# Mutating an antibody Fv against a Weaselvirus HD/PDEase domain-containing protein

The target was an HD/PDEase domain-containing protein from Weaselvirus: MFNTFTKCLELAVLAHKGQIDKIGIDYINHPIAVASKTMERTNKEEVHIAAILHDVVEDTVFSIEVLRQLGVPEYSLEIIKLLTKTKGEPNIEYYRRIREHEDAKLVKIADIEHNTSKWRIDLLDDPELKERLLGKYSYAMKALNFEVE

The starting Fv, numbered sequentially along each chain, was: VH: DVQLQESGPSLVKPSQTLSLTCSVTGDSVAEKRWSWIRKFPGNRLEYMGYVRRGDITFYNPSLKSRISITRDTSKNQYYLDLNSVTTEDTATYYCANSNFKYWGQGTLVTVSA VL: DIVLTQSPATLSVTPGNSVSLSCRASQSISDDFHWYQQKSHESPRLLIKYAKTLLSGIPSRFSGSGSGTDFTLSINSVETEDFGMYFCQQDKQALITFGGGTKLEIK

Here is the predicted structure of the unmutated complex.
């Protein structure tokens, strides 16, 4: 049963095995950092679980249904589903539905904060990509806090 | 502007080490990422890896421990070494800059007895 | 590994007609997706970055669309200089992968 944070961390490690992020680091380090930032802002274990698993559906072969069958709490799955962009969904609608769910918003803000960490951005070694990513995340942070056009 | 040029042998015997040089002008190999890509007969492209500042590397896992990518900032060059080659390593080898806007012309390396 | 599947493998077109080339990713890569052209005896040429952004100097008859897993390169009113190989590429992760290519040839 994958119904505790520690068990879901093990699941995340397995699911992301072999994945390497853009800066050449094992991908699992991103969900770990996002979960750590989320723990600073809420004591809800189901939200910590959502944070550590937040990219598993997007980036691996695991589906919401498989995670449910493994025993991941339903509230965590609700958050993961909200954080998983659907095909063809406009960014404004994606961020609007996240903004309207307080716990999903906490996780998404932590996600953006890790992706925009100075040390990570500096390791990209690509000024064009850096500018693009910072602009993308600046828009995302605005959209999570305010209605945008 | 940035120019890259591959150089090295066009023929390598099986079990030997394939060694190529990429000479760069218009940018410094001391900064950013510098990549090697190869194209097999039949038009399949394979990313091999990069070297970047701090001599930090990333290698395609399919090449395992056979590959080494290094740089010499004083010569503004970076290098590919591929050990224990077989005929399956016959390909056109390209060097490319970090955003893949600039590529070398490519060099065909044939691995044959 | 993130697998990019290009279709069709070969596309025959009469100059002046429009075509679309497809590339599908085995998992979501958001917009970390790029298109290349390669003519015989030439190096790959970057056409489109981030699925939709046309590079400077590339004719406006080229356009890209899609995000996530399904991507399309469109060529409006194909010209004789457009024939050759087209490759898609992702860099969502450090292990960059390419599609198998689509050959665009004269009908």
């Amino acid at each position: 049963m994958f119904n505790t944070f520690t068990k879901c961390l093990e699941l995340a490690v397995l699911a992301h095995k072999g994945q390497i992020d853009k800066i050449g680091i094992d991908y699992i380090n991103h969900p770990i950092a996002v979960a750590s930032k989320t723990m600073e802002r809420t004591n809800k274990e189901e939200v910590h679980i959502a944070a550590i698993l937040h990219d598993v559906v997007e980036d691996t072969v695991f589906s919401i249904e498989v995670l449910r069958q493994l025993g991941v709490p339903e509230y965590s799955l609700e958050i993961i589903k909200l954080l998983t962009k659907t095909k063809g969904e406009p960014n404004i609608e994606y961020y609007r539905r996240i903004r309207e769910h307080e716990d999903a918003k906490l996780v998404k803000i932590a996600d953006i904060e890790h992706n925009t960490s100075k040390w990570r951005i500096d390791l990209l070694d690509d000024p064009e990509l850096k500018e693009r990513l910072l602009g993308k995340y600046s828009y995302a942070m605005k959209a999570l806090n305010f209605e945008v056009e | 502007d940035v120019q890259l040029q591959e150089s090295g042998p066009s023929l390598v015997k099986p079990s030997q080490t394939l060694s190529l040089t990429c000479s760069v002008t218009g940018d410094s190999v001391a900064e950013k990422r510098w990549s090697w890509i190869r194209k097999f007969p039949g038009n399949r492209l394979e990313y091999m890896g990069y070297v970047r500042r701090g001599d930090i590397t990333f290698y395609n896992p399919s090449l395992k421990s056979r590959i080494s990518i290094t740089r010499d900032t004083s010569k503004n060059q970076y290098y590919l070494d591929l050990n224990s080659v077989t005929t399956e390593d016959t390909a056109t080898y390209y060097c490319a800059n970090s955003n893949f806007k600039y590529w070398g012309q490519g060099t065909l390396v044939t691995v044959s007895a | 590994d993130i697998v990019l599947t290009q279709s069709p493998a070969t596309l025959s077109v009469t100059p002046g007609n429009s075509v679309s080339l497809s590339c599908r990713a085995s998992q979501s890569i958001s917009d970390d997706f790029h298109w290349y052209q390669q003519k015989s005896h030439e190096s790959p040429r970057l056409l489109i970055k981030y699925a939709k952004t046309l590079l400077s100097g590339i004719p406006s008859r080229f356009s890209g669309s899609g995000s996530g897993t399904d991507f399309t390169l469109s060529i409006n009113s194909v010209e004789t200089e457009d024939f050759g190989m087209y490759f898609c590429q992702q860099d969502k992760q450090a292990l960059i992968t390419f599609g198998g290519g689509t050959k665009l040839e004269i009908k």

All structures and binding effects described here were inferred by computation rather than observed.

## Light Y50R

Light Y50R, in CDR-L2, worsened predicted binding. The tyrosine had lain against target Leu129 and Arg132, whereas the arginine variant could not be placed reliably. Trading an aromatic face for a positive charge beside Arg132 was probably unfavorable. The starting design remained the reference.

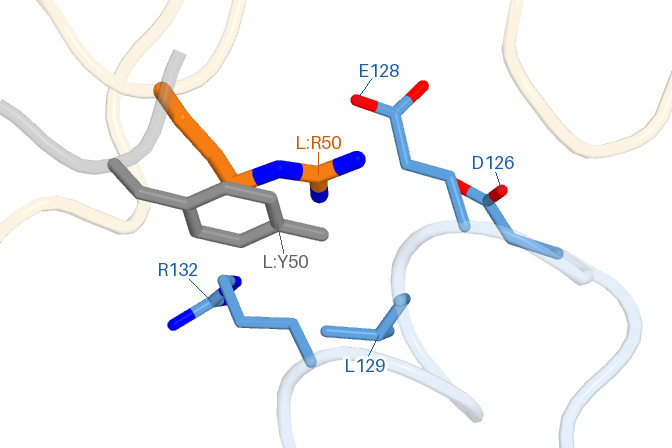
Light Y50R, with the old side chain in gray, the new in orange, and target residues including Leu129 and Arg132 in blue. Each close-up shows one of several predicted models, with close polar atoms joined by dashes; a bond that most other predictions lack is treated as absent in the text.

## Light Q27R

The model suggested that light Q27R, in CDR-L1, left binding about the same. Glutamine and arginine both hydrogen-bonded to the backbone of target Asp59, and the added charge found no salt bridge. The reference was unchanged.

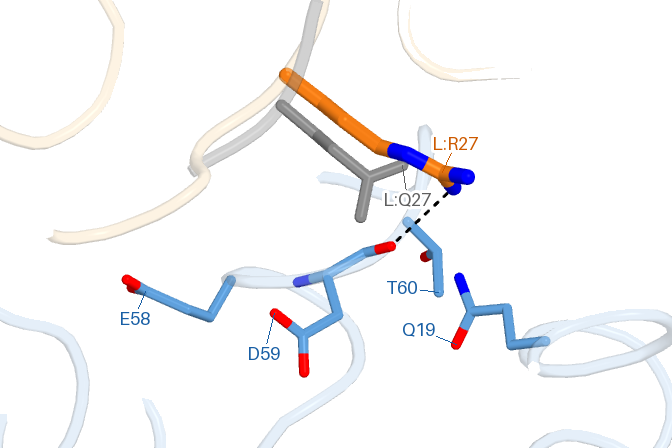
Light Q27R beside target Gln19, Glu58, Asp59 and Thr60.

## Heavy K32D with light Q27R, S28H and I29V

The variant combining heavy K32D with light Q27R, S28H and I29V outperformed the reference in predicted binding. Light His28 rested against target Glu58, which serine had only grazed. Light Arg27 kept the backbone bond to target Asp59, and light Val29 made no lasting contact.

Heavy Asp32 brought a like charge near target Asp125, and heavy Arg33 lost its backbone bond to target Lys22, but heavy Arg52 gained a salt bridge to Asp125. The gains apparently outweighed the costs, though no single mutation could be credited. This variant became the reference.

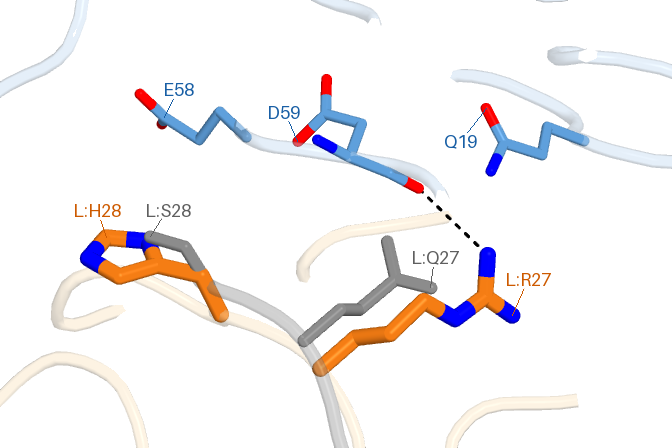
Light Q27R and S28H beside target Gln19, Glu58 and Asp59.

## Heavy D32K and F100L with light R27Q and H28S

Predicted binding deteriorated with heavy D32K and F100L plus light R27Q and H28S. Heavy Lys32 removed the like charge beside target Asp125, and heavy Arg53 gained a salt bridge there. However, heavy Arg33 lost its own bridge to Asp125 while regaining the bond to target Lys22. Light Gln27 still held target Asp59, light Ser28 scarcely reached target Glu58, and heavy position 100 stayed off the interface. Relieving one apparent repulsion was not enough, and the reference stood.

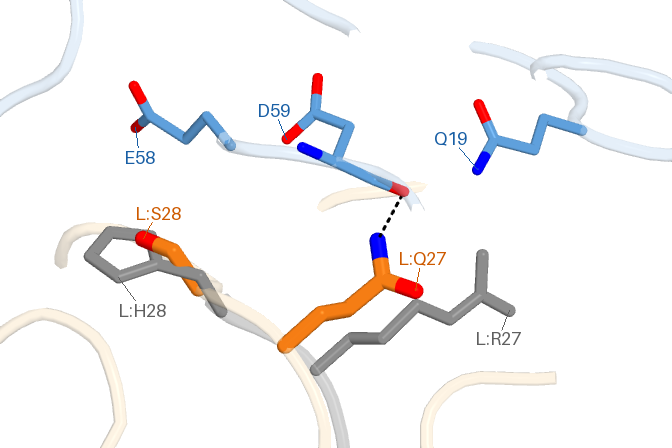
Light R27Q and H28S near target Gln19, Glu58 and Asp59.

## Heavy R33L, R52M and K101Q with light K92N

Computed affinity fell sharply with heavy R33L, R52M and K101Q plus light K92N. Both heavy arginines had formed salt bridges with target Asp125, and light Lys92 with target Asp59, while heavy Lys101 had no stable partner. No dependable pose emerged, plausibly because two acidic patches lost their countercharges at once. The variant was dropped.

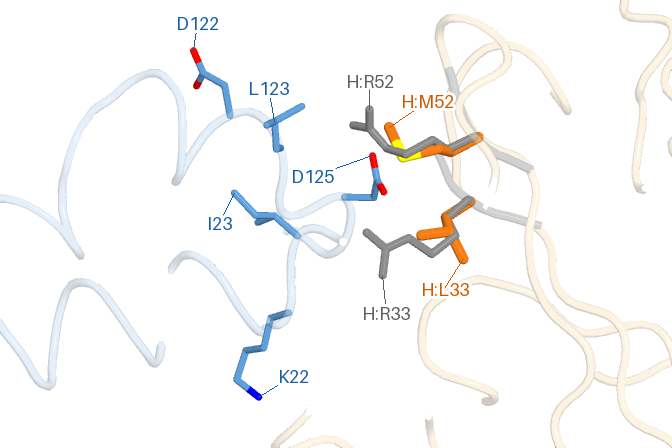
Heavy R52M and R33L laid onto the earlier design's pose, near target Lys22, Leu123 and Asp125.

## Heavy D32F and R33W with light D31L and A94V

Heavy D32F and R33W with light D31L and A94V made predicted binding much worse. The hydrophobic replacements could not reproduce the salt bridges from heavy Arg33 to target Asp125 and from light Asp31 to target Arg132. Light Ala94 had sat against target Ile20, bonded backbone to backbone, so valine may have crowded that spot. With the pose uncertain, these explanations stayed tentative, and the reference was kept.

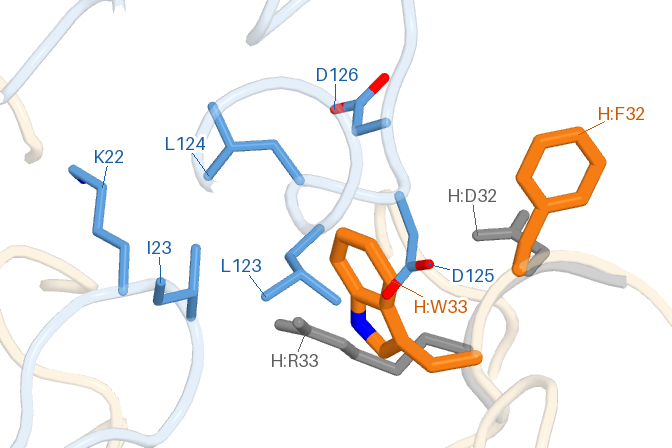
Heavy D32F and R33W laid onto the earlier design's pose, near target Lys22, Leu123 and Asp125.

## Heavy K101R with light H28Y, D32F and Y50S

The model suggested that heavy K101R with light H28Y, D32F and Y50S greatly loosened binding. Heavy Lys101 had made no regular contact, but light His28 had leaned on target Glu58, light Asp32 had bridged target Lys22 and Arg132, and light Tyr50 had covered target Leu129 and Arg132. Losing both a carboxylate and a ring around Arg132 may explain why no convincing complex formed. Nothing was carried forward.

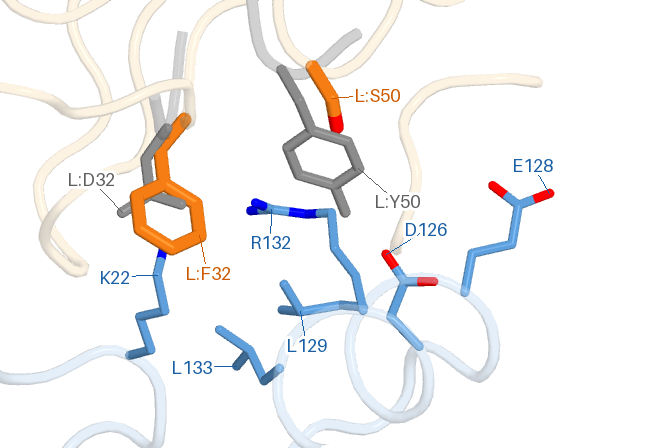
Light D32F and Y50S with target Lys22, Leu129 and Arg132.

## Heavy V29I and E31K with light A51G and T53Q

The variant carrying heavy V29I and E31K with light A51G and T53Q surpassed the reference in predicted binding. None of these positions had been in steady contact, and afterward only light Gln53 brushed target Arg132. Elsewhere, heavy Arg33 and Arg52 gained hydrogen bonds to the backbones of target Lys22 and Leu123, respectively, and the close approach of heavy Asp32 to target Asp125 eased. The benefit therefore looked indirect, perhaps from small loop adjustments. All four mutations entered the reference.

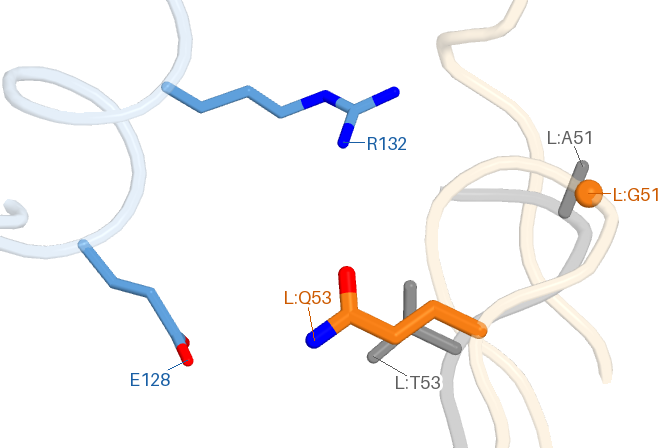
Light T53Q and A51G near target Glu128 and Arg132.

## Heavy D32Y and N99F with light H28Q and Y50K

Predicted binding deteriorated badly with heavy D32Y and N99F plus light H28Q and Y50K. The heavy mutations put large rings where small polar residues had skimmed target Asp125, Asp126 and Glu128. The light mutations removed rings from target Glu58 and Arg132, again setting a positive charge by the latter. The variant had no trustworthy pose and was set aside.

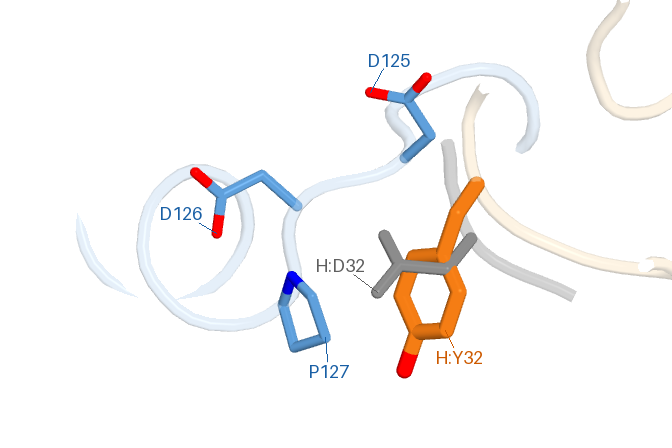
Heavy D32Y beside target Asp125, Asp126 and Pro127.

## Heavy D32P and R33N with light K49H and K92A

Computed affinity dropped steeply with heavy D32P and R33N plus light K49H and K92A. Heavy Arg33, light Lys49 and light Lys92 had paired with target Asp125, Glu128 and Asp59, respectively. Losing these charges probably contributed to the unresolved pose, and proline may also have distorted CDR-H1. The reference stayed in place.

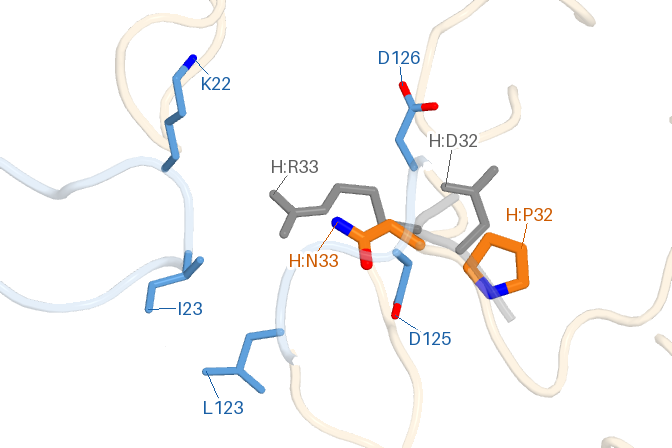
Heavy R33N and D32P with target Lys22, Leu123 and Asp125.

## Heavy I56S

Heavy I56S, in CDR-H2, greatly improved predicted binding. Neither isoleucine nor serine contacted the target consistently. On the other chain, light Arg27 settled against target Thr60 and light Lys92 gained a salt bridge to target Glu58, while heavy Arg52 lost its backbone bond to target Leu123. The smaller, polar residue may have let the Fv seat differently, but local contacts did not explain so large a gain. This variant became the reference.

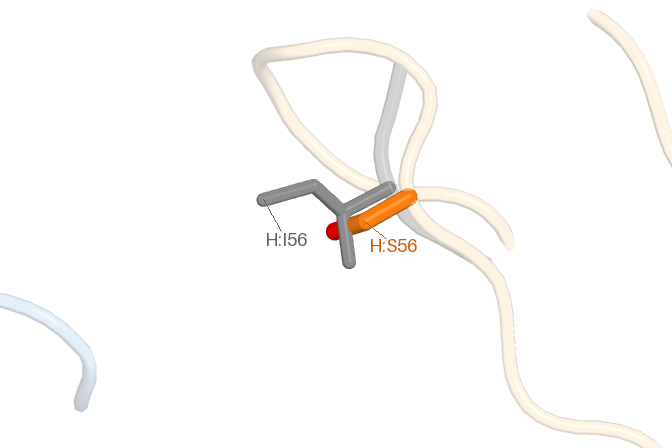
Heavy I56S, with no target residue close enough to be drawn.

## Heavy D32K and S56T with light R27Q and H28S

The model suggested that heavy D32K and S56T with light R27Q and H28S loosened binding. The heavy positions changed little: residue 32 still grazed target Asp125, and residue 56 had no partner. Light Gln27 and Ser28 gave up the packing against target Thr60 and Glu58, and light Lys92 lost its bridge to Glu58. That pointed toward CDR-L1 without isolating it. The reference was retained.

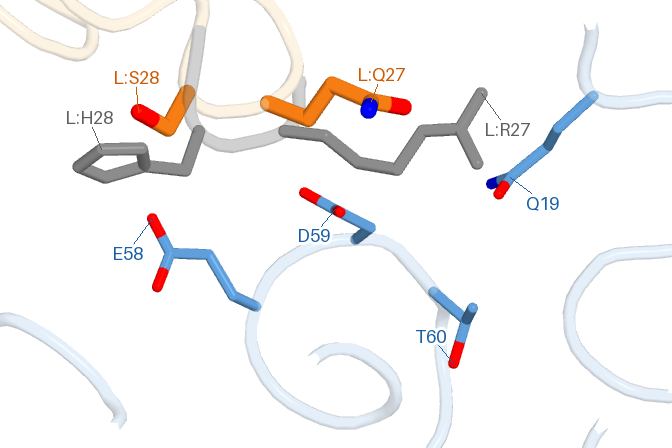
Light R27Q and H28S beside target Glu58, Asp59 and Thr60.

## Heavy R33Y with light H28K, Y50E and Q93M

The variant with heavy R33Y and light H28K, Y50E and Q93M underperformed the reference in predicted binding. Light Glu50 formed a salt bridge with target Arg132, light Lys28 reached target Lys85, light Met93 added contacts with target Tyr27 and Asp59, and heavy Arg52 gained backbone bonds. Yet the packing against target Leu129 disappeared, and heavy Tyr33 kept neither the bridge to target Asp125 nor the bond to target Lys22. The new contacts seemed worth less than the old, and the variant was not kept.

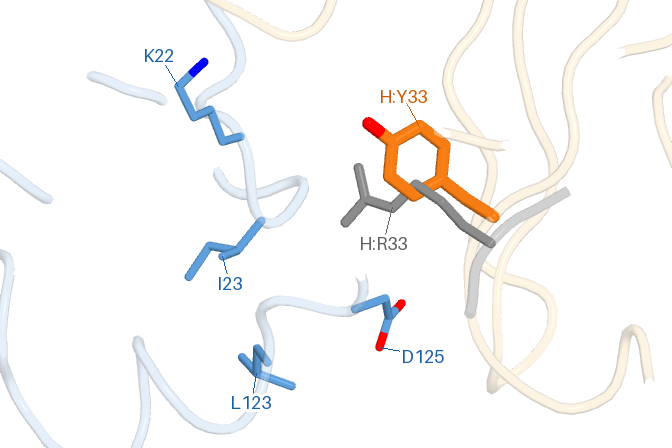
Heavy R33Y among target Lys22, Ile23, Leu123 and Asp125.

## Heavy Y50Q, R53F and N99L with light D32N

Computed affinity was far lower with heavy Y50Q, R53F and N99L plus light D32N. Heavy Arg53 had bonded to the backbone of target Asp122, and light Asp32 had paired with target Lys22. Heavy Tyr50 had only skimmed target Ile23 and Gly24, as heavy Asn99 had target Asp126. The lost polar bonds were plausible causes, but no reliable pose was available to check. The reference stood.

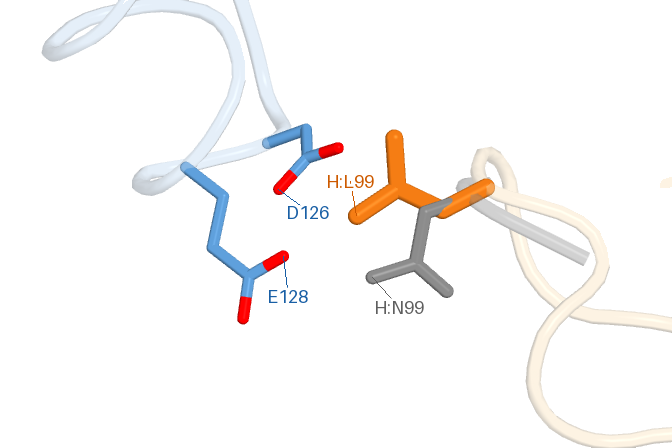
Heavy N99L laid onto the earlier design's pose, near target Asp126 and Glu128.

## Heavy N99F

Predicted binding deteriorated severely with heavy N99F, in CDR-H3. Phenylalanine pressed against target Asp126, which asparagine had hardly reached, and heavy Arg52 regained its backbone bond to target Leu123. A nonpolar group may have shielded the carboxylate from water without offering a hydrogen bond, which would also fit the earlier variants with leucine or phenylalanine here. The mutation was not adopted.

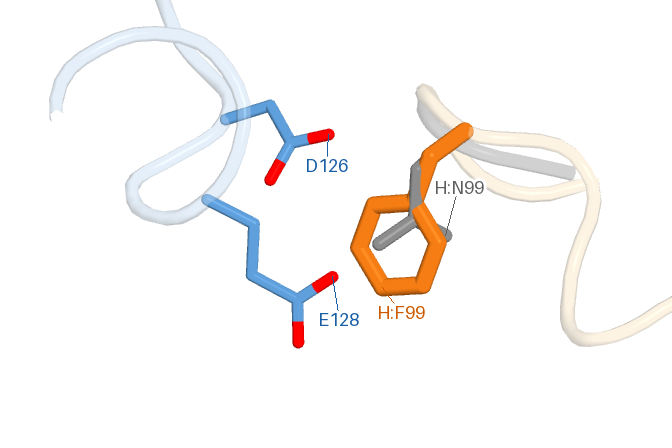
Heavy N99F beside target Asp126 and Glu128.

## The final design and what the predictions favored

The best design was the reference established by heavy I56S, predicted to bind far better than the start. It also carried heavy V29I, E31K and K32D and light Q27R, S28H, I29V, A51G and T53Q, and its interface was modeled with confidence.

Its sequence was: VH: DVQLQESGPSLVKPSQTLSLTCSVTGDSIAKDRWSWIRKFPGNRLEYMGYVRRGDSTFYNPSLKSRISITRDTSKNQYYLDLNSVTTEDTATYYCANSNFKYWGQGTLVTVSA VL: DIVLTQSPATLSVTPGNSVSLSCRASRHVSDDFHWYQQKSHESPRLLIKYGKQLLSGIPSRFSGSGSGTDFTLSINSVETEDFGMYFCQQDKQALITFGGGTKLEIK

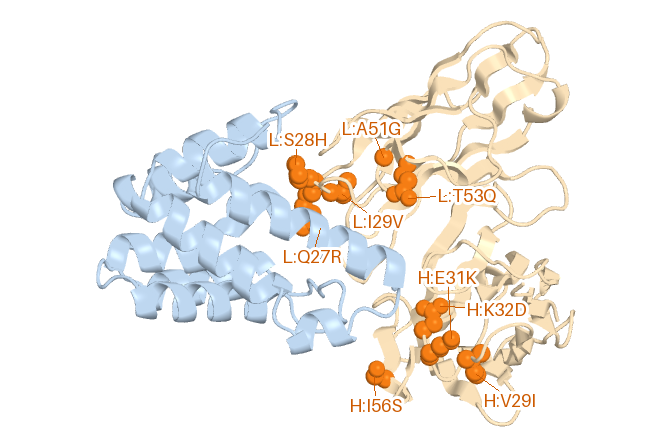
The whole final complex, with the target in pale blue, the binder in pale orange and side chains that differ from the start as orange spheres.

The predictions favored matching charge patch by patch. Heavy Arg33 and Arg52 met target Asp125, light Lys92 met target Glu58 and Asp59, and light Lys49 met target Asp126. Conversely, light Asp31, Asp32 and Asp70 paired with target Arg132, Lys22 and Lys87.

For packing, they favored light Tyr50 over target Leu129 and Arg132, and light Arg27 and His28 together against target Thr60 and Glu58. Heavy Phe58 and the small light Ala94 held target Ile20. Outside direct contact, serine was strongly preferred to isoleucine at heavy 56.

The changes to avoid were a bulky hydrophobe at heavy 99, a positive charge at light 50, and removal of established salt bridges. Every variant that replaced heavy Arg33 or light Asp32 was predicted to bind worse, although each carried other mutations too.